User: This site on a DUF4406 domain-containing protein mixes greasy side chains with charges of both signs, along a helix and a nearby loop. How can an antibody Fv cover the nonpolar parts while satisfying the charges?

Target: MKKLFISQPMRGKSDEQIIAERRTAIQTAMHYLNEDVEVIDSFFKAAPHDAKPLWFLGKSLELLSTADVVYFADGWQDYRGCKIEHDCAEAYGIKIL

Starting Fv: VH: EVQLVESGGGLVQPGGSLRLSCAASGFTFRDYPMHWVRQAPGKGLEWVGLIDNKDGSTIYDPKFQDRATISADNSKNTAYLQMNSLRAEDTAVYYCARLSDSDPDYWGQGTLVTVSS VL: DIQMTQSPSSLSASVGDRVTITCRASRDIYKELNWYQQKPGKAPKVLIYYASKLIEGVPSRFSGSGSGTDYTLTISSLQPEDFATYYCLQSFDPPYTFGQGTKVEIK

In silico complex, binder last:
């Protein structure tokens, strides 16, 4: 099954907004691929106790490397982590929806 | 306080038409989609359709699409459901609702439509 | 269209019982499933959204779980006020569709 990575800043967003953005990302990917998709789980259960933001970005990039397509939710341009993910997707040829 | 009040129900002969109204208050009407849901006596809930009050776009369950029209008047904070070619199986309580993915829903009290000779 | 198959259609239980109701979607709905409670003569009331998130003010004896196509509502210790009909609703892809309902009766 094709894998979708969602780069979604969450700060200042309600649950309703987050859910709606994820629905849009999933539906966009299904339309593009003409099939159902698996959303990549970003749960980091093995995180070091005092892990720094760069550690989380590194793990996010590992997950991105497994994606067939990537979606960038509204406001991503304002967040360094999302911008780095976008640059990596462009540079390594991961389809941006 | 959010309130939704349906009106326009009543007795209609088969083949007839009705326009139901949903008067809204207590929130910014334009910012929320308005849904119509019906329930036949003793039966389950059935989604009819919605209108996005921001741009007027509508989505219907296909089984109603030929004979239902959902509209809204933002100046009156009112949504409408026009039903045509009514049949006995359209007998139901019709609700308007402000449905949400994460917040409490708000539903009207419902208005009964009876389709009978 | 996404079909929602809800089971059981009805059940009888005693106060204090654990009650489980299931909904199965005809395809993945990515956790976009709500649970509703409806008492006779009243409009439905949402209990749970996004499969497992409890609406504020709803008692903690209600819980939801599931992913993919299979979802469950659990009442851990049934109370007299929980005597109602319960519905699931998928809101992933229009037309939005309800399950058939589960009537919970006190034995």
């Amino acid at each position: 099954m094709k894998k979708l990575f969602i780069s979604q800043p969450m700060r200042g967003k309600s649950d309703e907004q987050i859910i709606a953005e994820r629905r849009t990302a999933i539906q966009t990917a299904m339309h593009y691929l003409n099939e159902d998709v698996e959303v990549i789980d970003s749960f980091f259960k093995a995180a070091p106790h005092d892990a720094k933001p760069l550690w989380f970005l590194g793990k996010s990039l590992e997950l991105l490397s497994t994606a067939d397509v990537v979606y960038f939710a509204d406001g991503w341009q304002d967040y360094r982590g999302c911008k780095i993910e976008h640059d990596c997707a462009e540079a390594y040829g991961i389809k941006i929806l | 306080e959010v309130q939704l009040v349906e009106s326009g129900g009543g007795l209609v002969q088969p083949g007839g038409s009705l326009r139901l109204s949903c008067a809204a208050s207590g929130f910014t009407f334009r910012d929320y989609p308005m849904h119509w849901v019906r329930q036949a006596p003793g039966k389950g809930l059935e989604w009819v359709g919605l209108i996005d009050n921001k741009d007027g776009s509508t989505i219907y369950d296909p089984k109603f699409q030929d004979r239902a029209t959902i509209s809204a008047d933002n100046s009156k904070n009112t949504a409408y459901l026009q039903m045509n070619s009514l049949r006995a199986e359209d007998t139901a309580v019709y609700y308007c609702a402000r449905l949400s993915d994460s917040d409490p829903d708000y539903w009207g009290q419902g208005t009964l439509v009876t389709v009978s000779s | 269209d996404i079909q929602m198959t809800q089971s059981p259609s009805s059940l009888s239980a005693s106060v204090g019982d654990r009650v489980t109701i299931t909904c199965r979607a005809s395809r993945d709905i990515y956790k976009e499933l709500n649970w509703y409670q409806q008492k006779p003569g009243k409009a439905p009331k949402v209990l749970i959204y996004y499969a497992s998130k409890l609406i504020e003010g709803v008692p903690s004896r209600f819980s939801g779980s599931g992913s993919g196509t299979d979802y469950t509502l659990t009442i851990s210790s049934l109370q007299p006020e929980d005597f109602a009909t319960y519905y699931c609703l998928q809101s992933f892809d229009p037309p939005y569709t309800f399950g058939q309902g589960t009537k919970v009766e006190i034995k």

Reply: Each candidate tests this against the reference, the best design so far. The structures are predictions, and every verdict on binding is computed from their interfaces, not measured. H: and L: mark heavy- and light-chain residues, numbered sequentially along each chain; unprefixed residues are the target's.

User: What does L:Y50H do in CDR-L2?

Reply: Computed binding goes down sharply. L:Tyr50 rests against Ile19 on the target helix, and with histidine there is no reliable bound arrangement. The smaller, more polar ring probably covers that hydrocarbon side chain poorly. The starting design remains the reference.

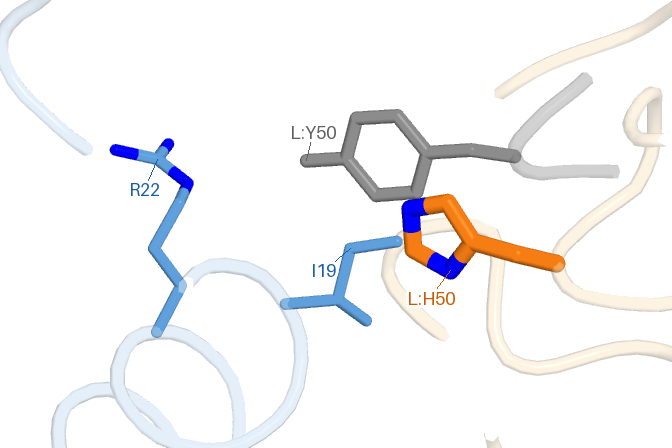
L:Y50H near Ile19 and Arg22, with the old side chain gray, the new one orange and target residues blue. Dashes in these pictures mark polar contacts in a single prediction; a bond that most other predictions lack is treated as absent in the text.

User: And H:D101I + L:E32W, in CDR-H3 and CDR-L1?

Reply: This is a far poorer predicted binder, and is dropped. Both original carboxylates touch Ile19 and form salt bridges with Arg23, whereas the candidate has no dependable placement. Leaving the arginine without an acidic partner may be costly, as may tryptophan's bulk.

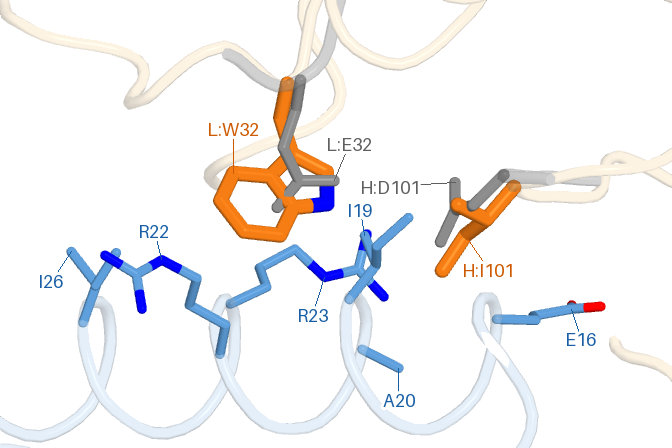
H:D101I + L:E32W beside Ile19, Arg23 and their neighbors.

User: What about H:P33K + L:P94K?

Reply: The pair is predicted to strengthen binding and becomes the reference. Neither position, in CDR-H1 and CDR-L3 respectively, touches the target consistently as proline or lysine, so contacts don't explain the gain. Releasing proline's backbone constraint might let the loops settle differently.

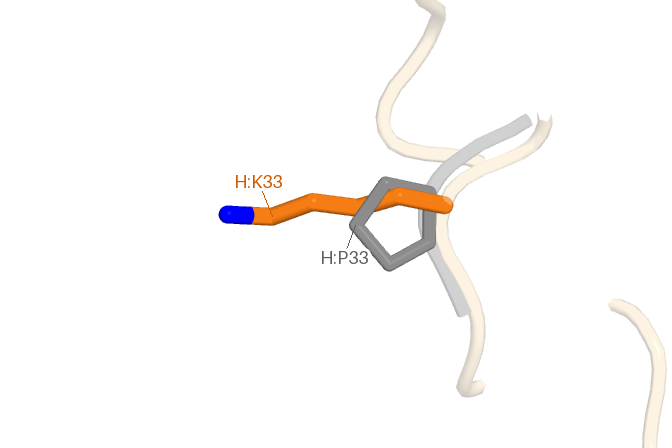
H:P33K, with no target residue close enough to draw.

User: How does L:R27N + L:F92W fare?

Reply: Computed binding falls steeply, so the reference stands. L:Arg27 in CDR-L1 pairs with Asp36 in the target loop, while L:Phe92 in CDR-L3 lies across Arg23, Ile26, Gln27 and Met30. The candidate cannot be placed with confidence. Asparagine lacks the charge and tryptophan may crowd the helix, but their effects are inseparable here.

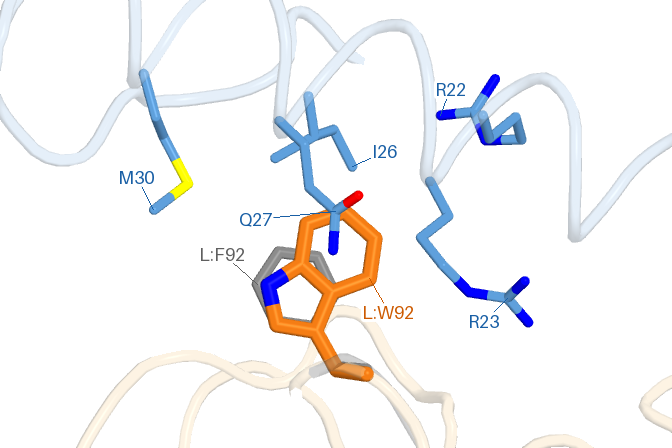
L:F92W overlaid on the earlier pose, near Arg23, Ile26, Gln27 and Met30.

User: What happens with H:D103N + L:Y50G?

Reply: It is predicted to weaken binding greatly and is set aside. Neutralizing H:Asp103 in CDR-H3 should ease repulsion from Glu16, but glycine removes the ring covering Ile19, and no trustworthy complex emerges. Given the histidine result, the lost tyrosine is the likelier cause.

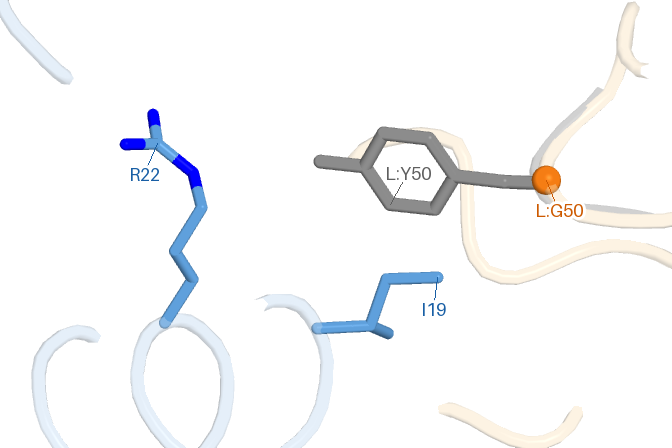
L:Y50G overlaid on the earlier pose, beside Ile19 and Arg22.

User: And H:S102G + H:D103F, both in CDR-H3?

Reply: Computed binding is essentially unchanged, and the reference stays. H:Ser102 sits against Asp15 and Glu16, hydrogen-bonding to the latter's backbone; glycine merely grazes Arg23. Phenylalanine removes the like charge near Glu16 but only brushes that residue. Meanwhile H:Asp101 trades its Ile19 contact and Arg23 salt bridge for packing on Ala20 and a backbone hydrogen bond with Arg23. Gains and losses may cancel.

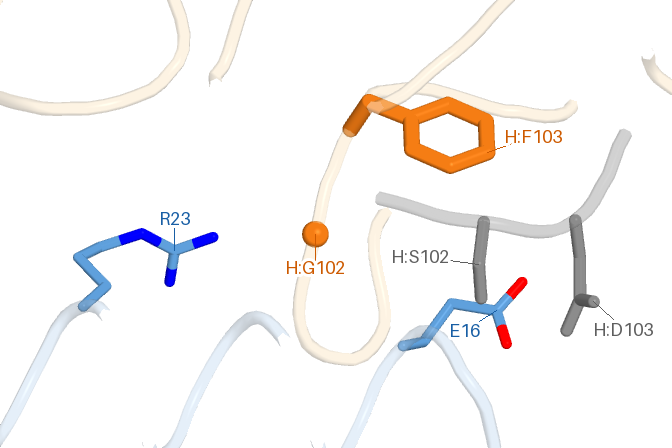
H:S102G + H:D103F near Glu16 and Arg23, with the old binder overlaid on the new pose.

User: What about H:S102L alone?

Reply: Computed binding goes down, and leucine is not kept. It still touches Glu16 but loses serine's hydrogen bond and Asp15 contact. H:Asp101 also leaves Ile19, and H:Asp103 is no longer close to Glu16. A bulky, greasy group may displace the loop from this acidic patch.

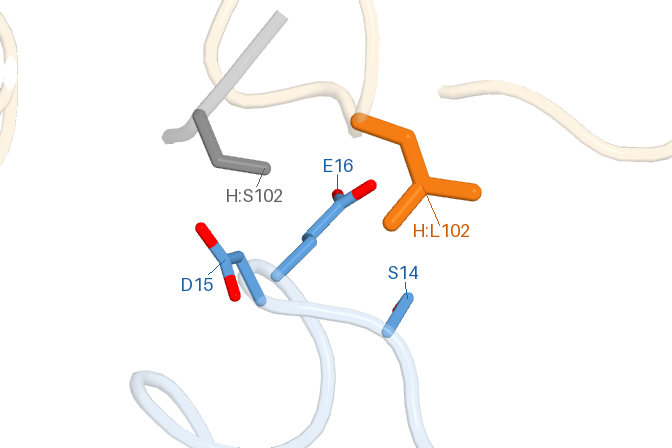
H:S102L beside Ser14, Asp15 and Glu16, with the old binder overlaid on the new pose.

User: What does L:D93Y do in CDR-L3?

Reply: It gives a better predicted binder, the new reference. Aspartate only skims Gln27, while tyrosine reaches lightly to Met30 and Asp36. Neighboring L:Phe92 loses its packing and backbone hydrogen bond with Gln27. A neutral ring plausibly suits methionine and a nearby acid better than a carboxylate does, though the contacts are faint.

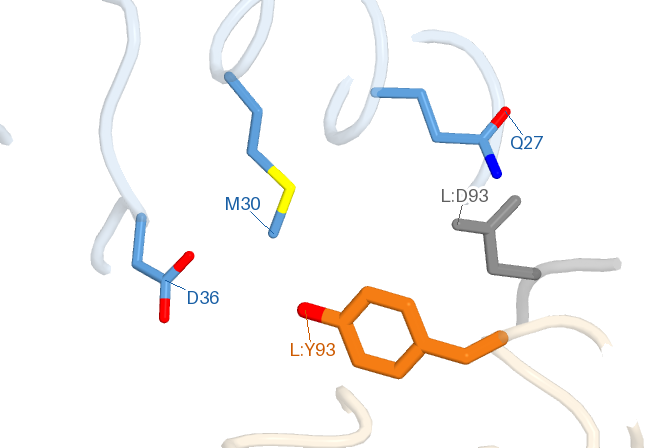
L:D93Y near Gln27, Met30 and Asp36.

User: And L:F92D next door?

Reply: Computed binding drops heavily, so phenylalanine stays. Its ring covers Arg23, Ile26 and Met30; aspartate yields no credible bound structure. Any attraction to the arginine presumably cannot repay the lost nonpolar cover.

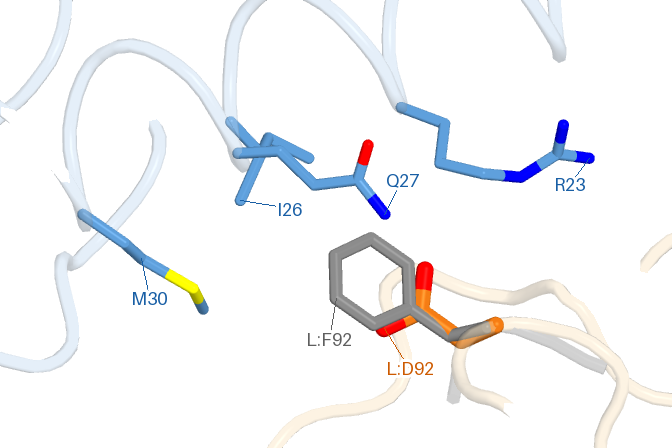
L:F92D overlaid on the earlier pose, near Arg23, Ile26, Gln27 and Met30.

User: How about L:Y30T + L:Y50F?

Reply: This candidate is a much poorer predicted binder and goes no further. L:Tyr30 in CDR-L1 nestles against Ile26 and Val39 and hydrogen-bonds to the Val37 backbone, a reach threonine probably lacks. Phenylalanine keeps a ring for Ile19 but loses the hydroxyl. The modelled complex is uncertain, and either substitution could be responsible.

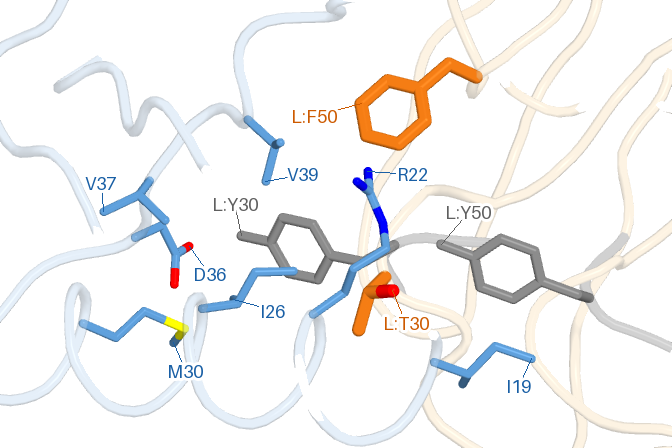
L:Y30T + L:Y50F with target residues including Ile19, Ile26, Val37 and Val39.

User: What does H:N53T do in CDR-H2?

Reply: Predicted binding holds about level, leaving the reference in place. Neither small polar side chain makes lasting contact with the target, which fits the lack of effect.

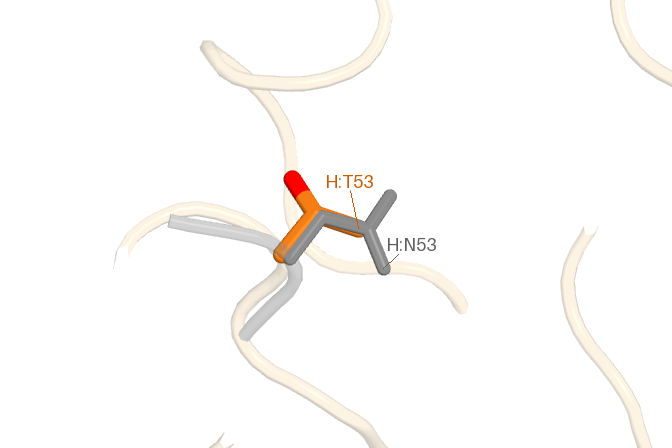
H:N53T, with no target residue within drawing range.

User: And L:Y93D + L:Y96L in CDR-L3?

Reply: These are predicted to weaken binding and are not adopted. The restored aspartate gives up Met30 and Asp36 for a light touch on Gln27. L:Phe92 regains its Gln27 interactions and L:Lys53 gains a salt bridge with Asp15, evidently without compensating. This agrees with the earlier preference for L:Tyr93, although L:Y96L, which has no persistent target contact before or after, could contribute indirectly.

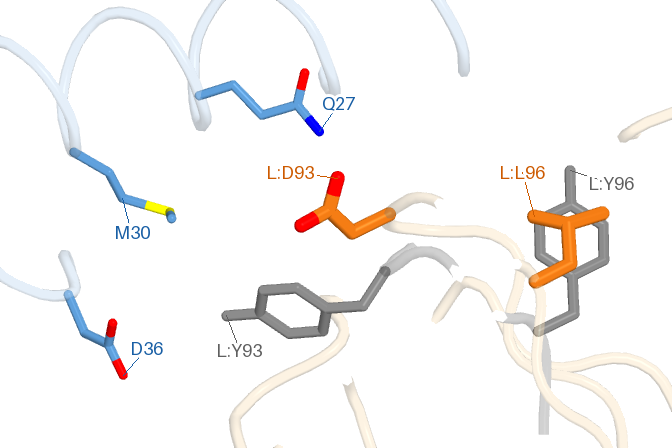
L:Y93D + L:Y96L near Gln27, Met30 and Asp36.

User: What about L:F92L?

Reply: Computed binding goes far down, and the reference is retained. Where phenylalanine spans Arg23, Ile26 and Met30, leucine leaves the docking unresolved. Together with the aspartate result, this suggests that hydrophobicity alone is insufficient and the flat ring's shape matters.

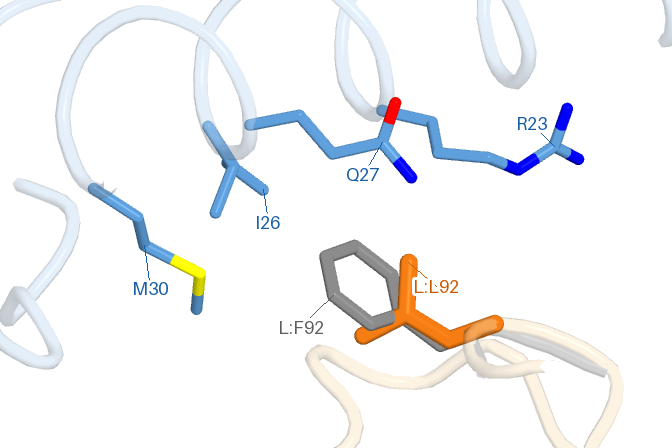
L:F92L overlaid on the earlier pose, near Arg23, Ile26, Gln27 and Met30.

User: How does H:D101F + L:D28N turn out?

Reply: Computed binding goes up, making this the reference. H:Phe101 gives up the Arg23 salt bridge and only brushes Ile19, while L:Asn28 in CDR-L1 grazes Val37 as aspartate did. L:Tyr30 now packs against Val37, and L:Phe92 against Gln27. Snugger light-chain packing may explain the gain, though neither substitution can be credited alone. Unlike the earlier H:D101I candidate, this one keeps L:Glu32 to partner Arg23.

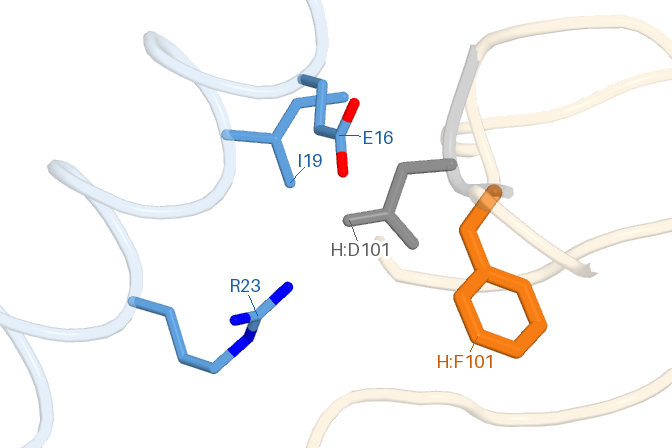
H:D101F near Glu16, Ile19 and Arg23.

User: And L:Y49H + L:F92L?

Reply: The combination is predicted to weaken binding severely and is discarded. Framework residue L:Tyr49 hydrogen-bonds to Asp15 and leans on it and Ile19, while L:Phe92 covers Arg23, Ile26, Gln27 and Met30. The candidate finds no convincing position. L:F92L was already damaging alone, so histidine's own effect is unclear.

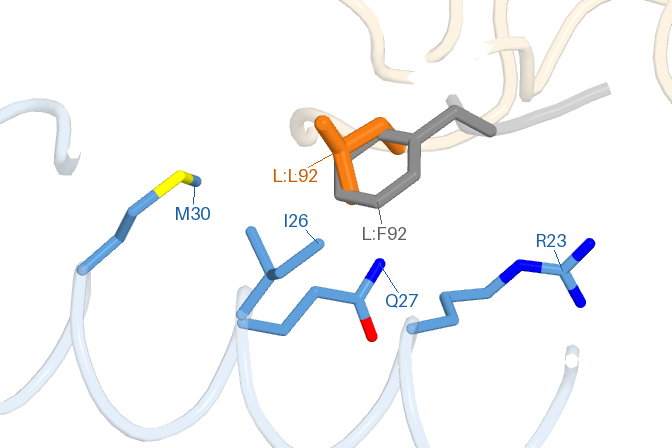
L:F92L near Arg23, Ile26, Gln27 and Met30.

User: Which design is best overall?

Reply: The one carrying H:P33K + H:D101F + L:D28N + L:D93Y + L:P94K. It is a far better predicted binder than the start, with a confidently modelled interface.

Final Fv: VH: EVQLVESGGGLVQPGGSLRLSCAASGFTFRDYKMHWVRQAPGKGLEWVGLIDNKDGSTIYDPKFQDRATISADNSKNTAYLQMNSLRAEDTAVYYCARLSFSDPDYWGQGTLVTVSS VL: DIQMTQSPSSLSASVGDRVTITCRASRNIYKELNWYQQKPGKAPKVLIYYASKLIEGVPSRFSGSGSGTDYTLTISSLQPEDFATYYCLQSFYKPYTFGQGTKVEIK

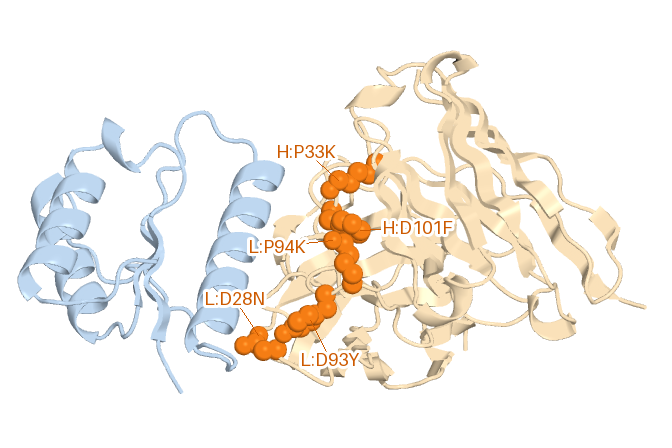
The whole final complex, with the target pale blue, the binder pale orange and side chains differing from the start as orange spheres.

User: So what does this target want from a binder?

Reply: The predictions favor light-chain aromatics over its nonpolar patches: L:Phe92 across Arg23, Ile26, Gln27 and Met30, L:Tyr50 on Ile19, and L:Tyr93 at Met30. They also support keeping L:Tyr30 against the loop valines, L:Tyr49 at Asp15, acidic L:Glu32 opposite Arg23 and basic L:Arg27 opposite Asp36, although these were only changed in pairs. CDR-H3 appears more tolerant, and H:Asp101's salt bridge is dispensable in the final design. The predictions argue against smaller or charged replacements for L:Phe92, histidine for L:Tyr50, a return to L:Asp93, and greasy bulk in place of H:Ser102 beside Asp15 and Glu16.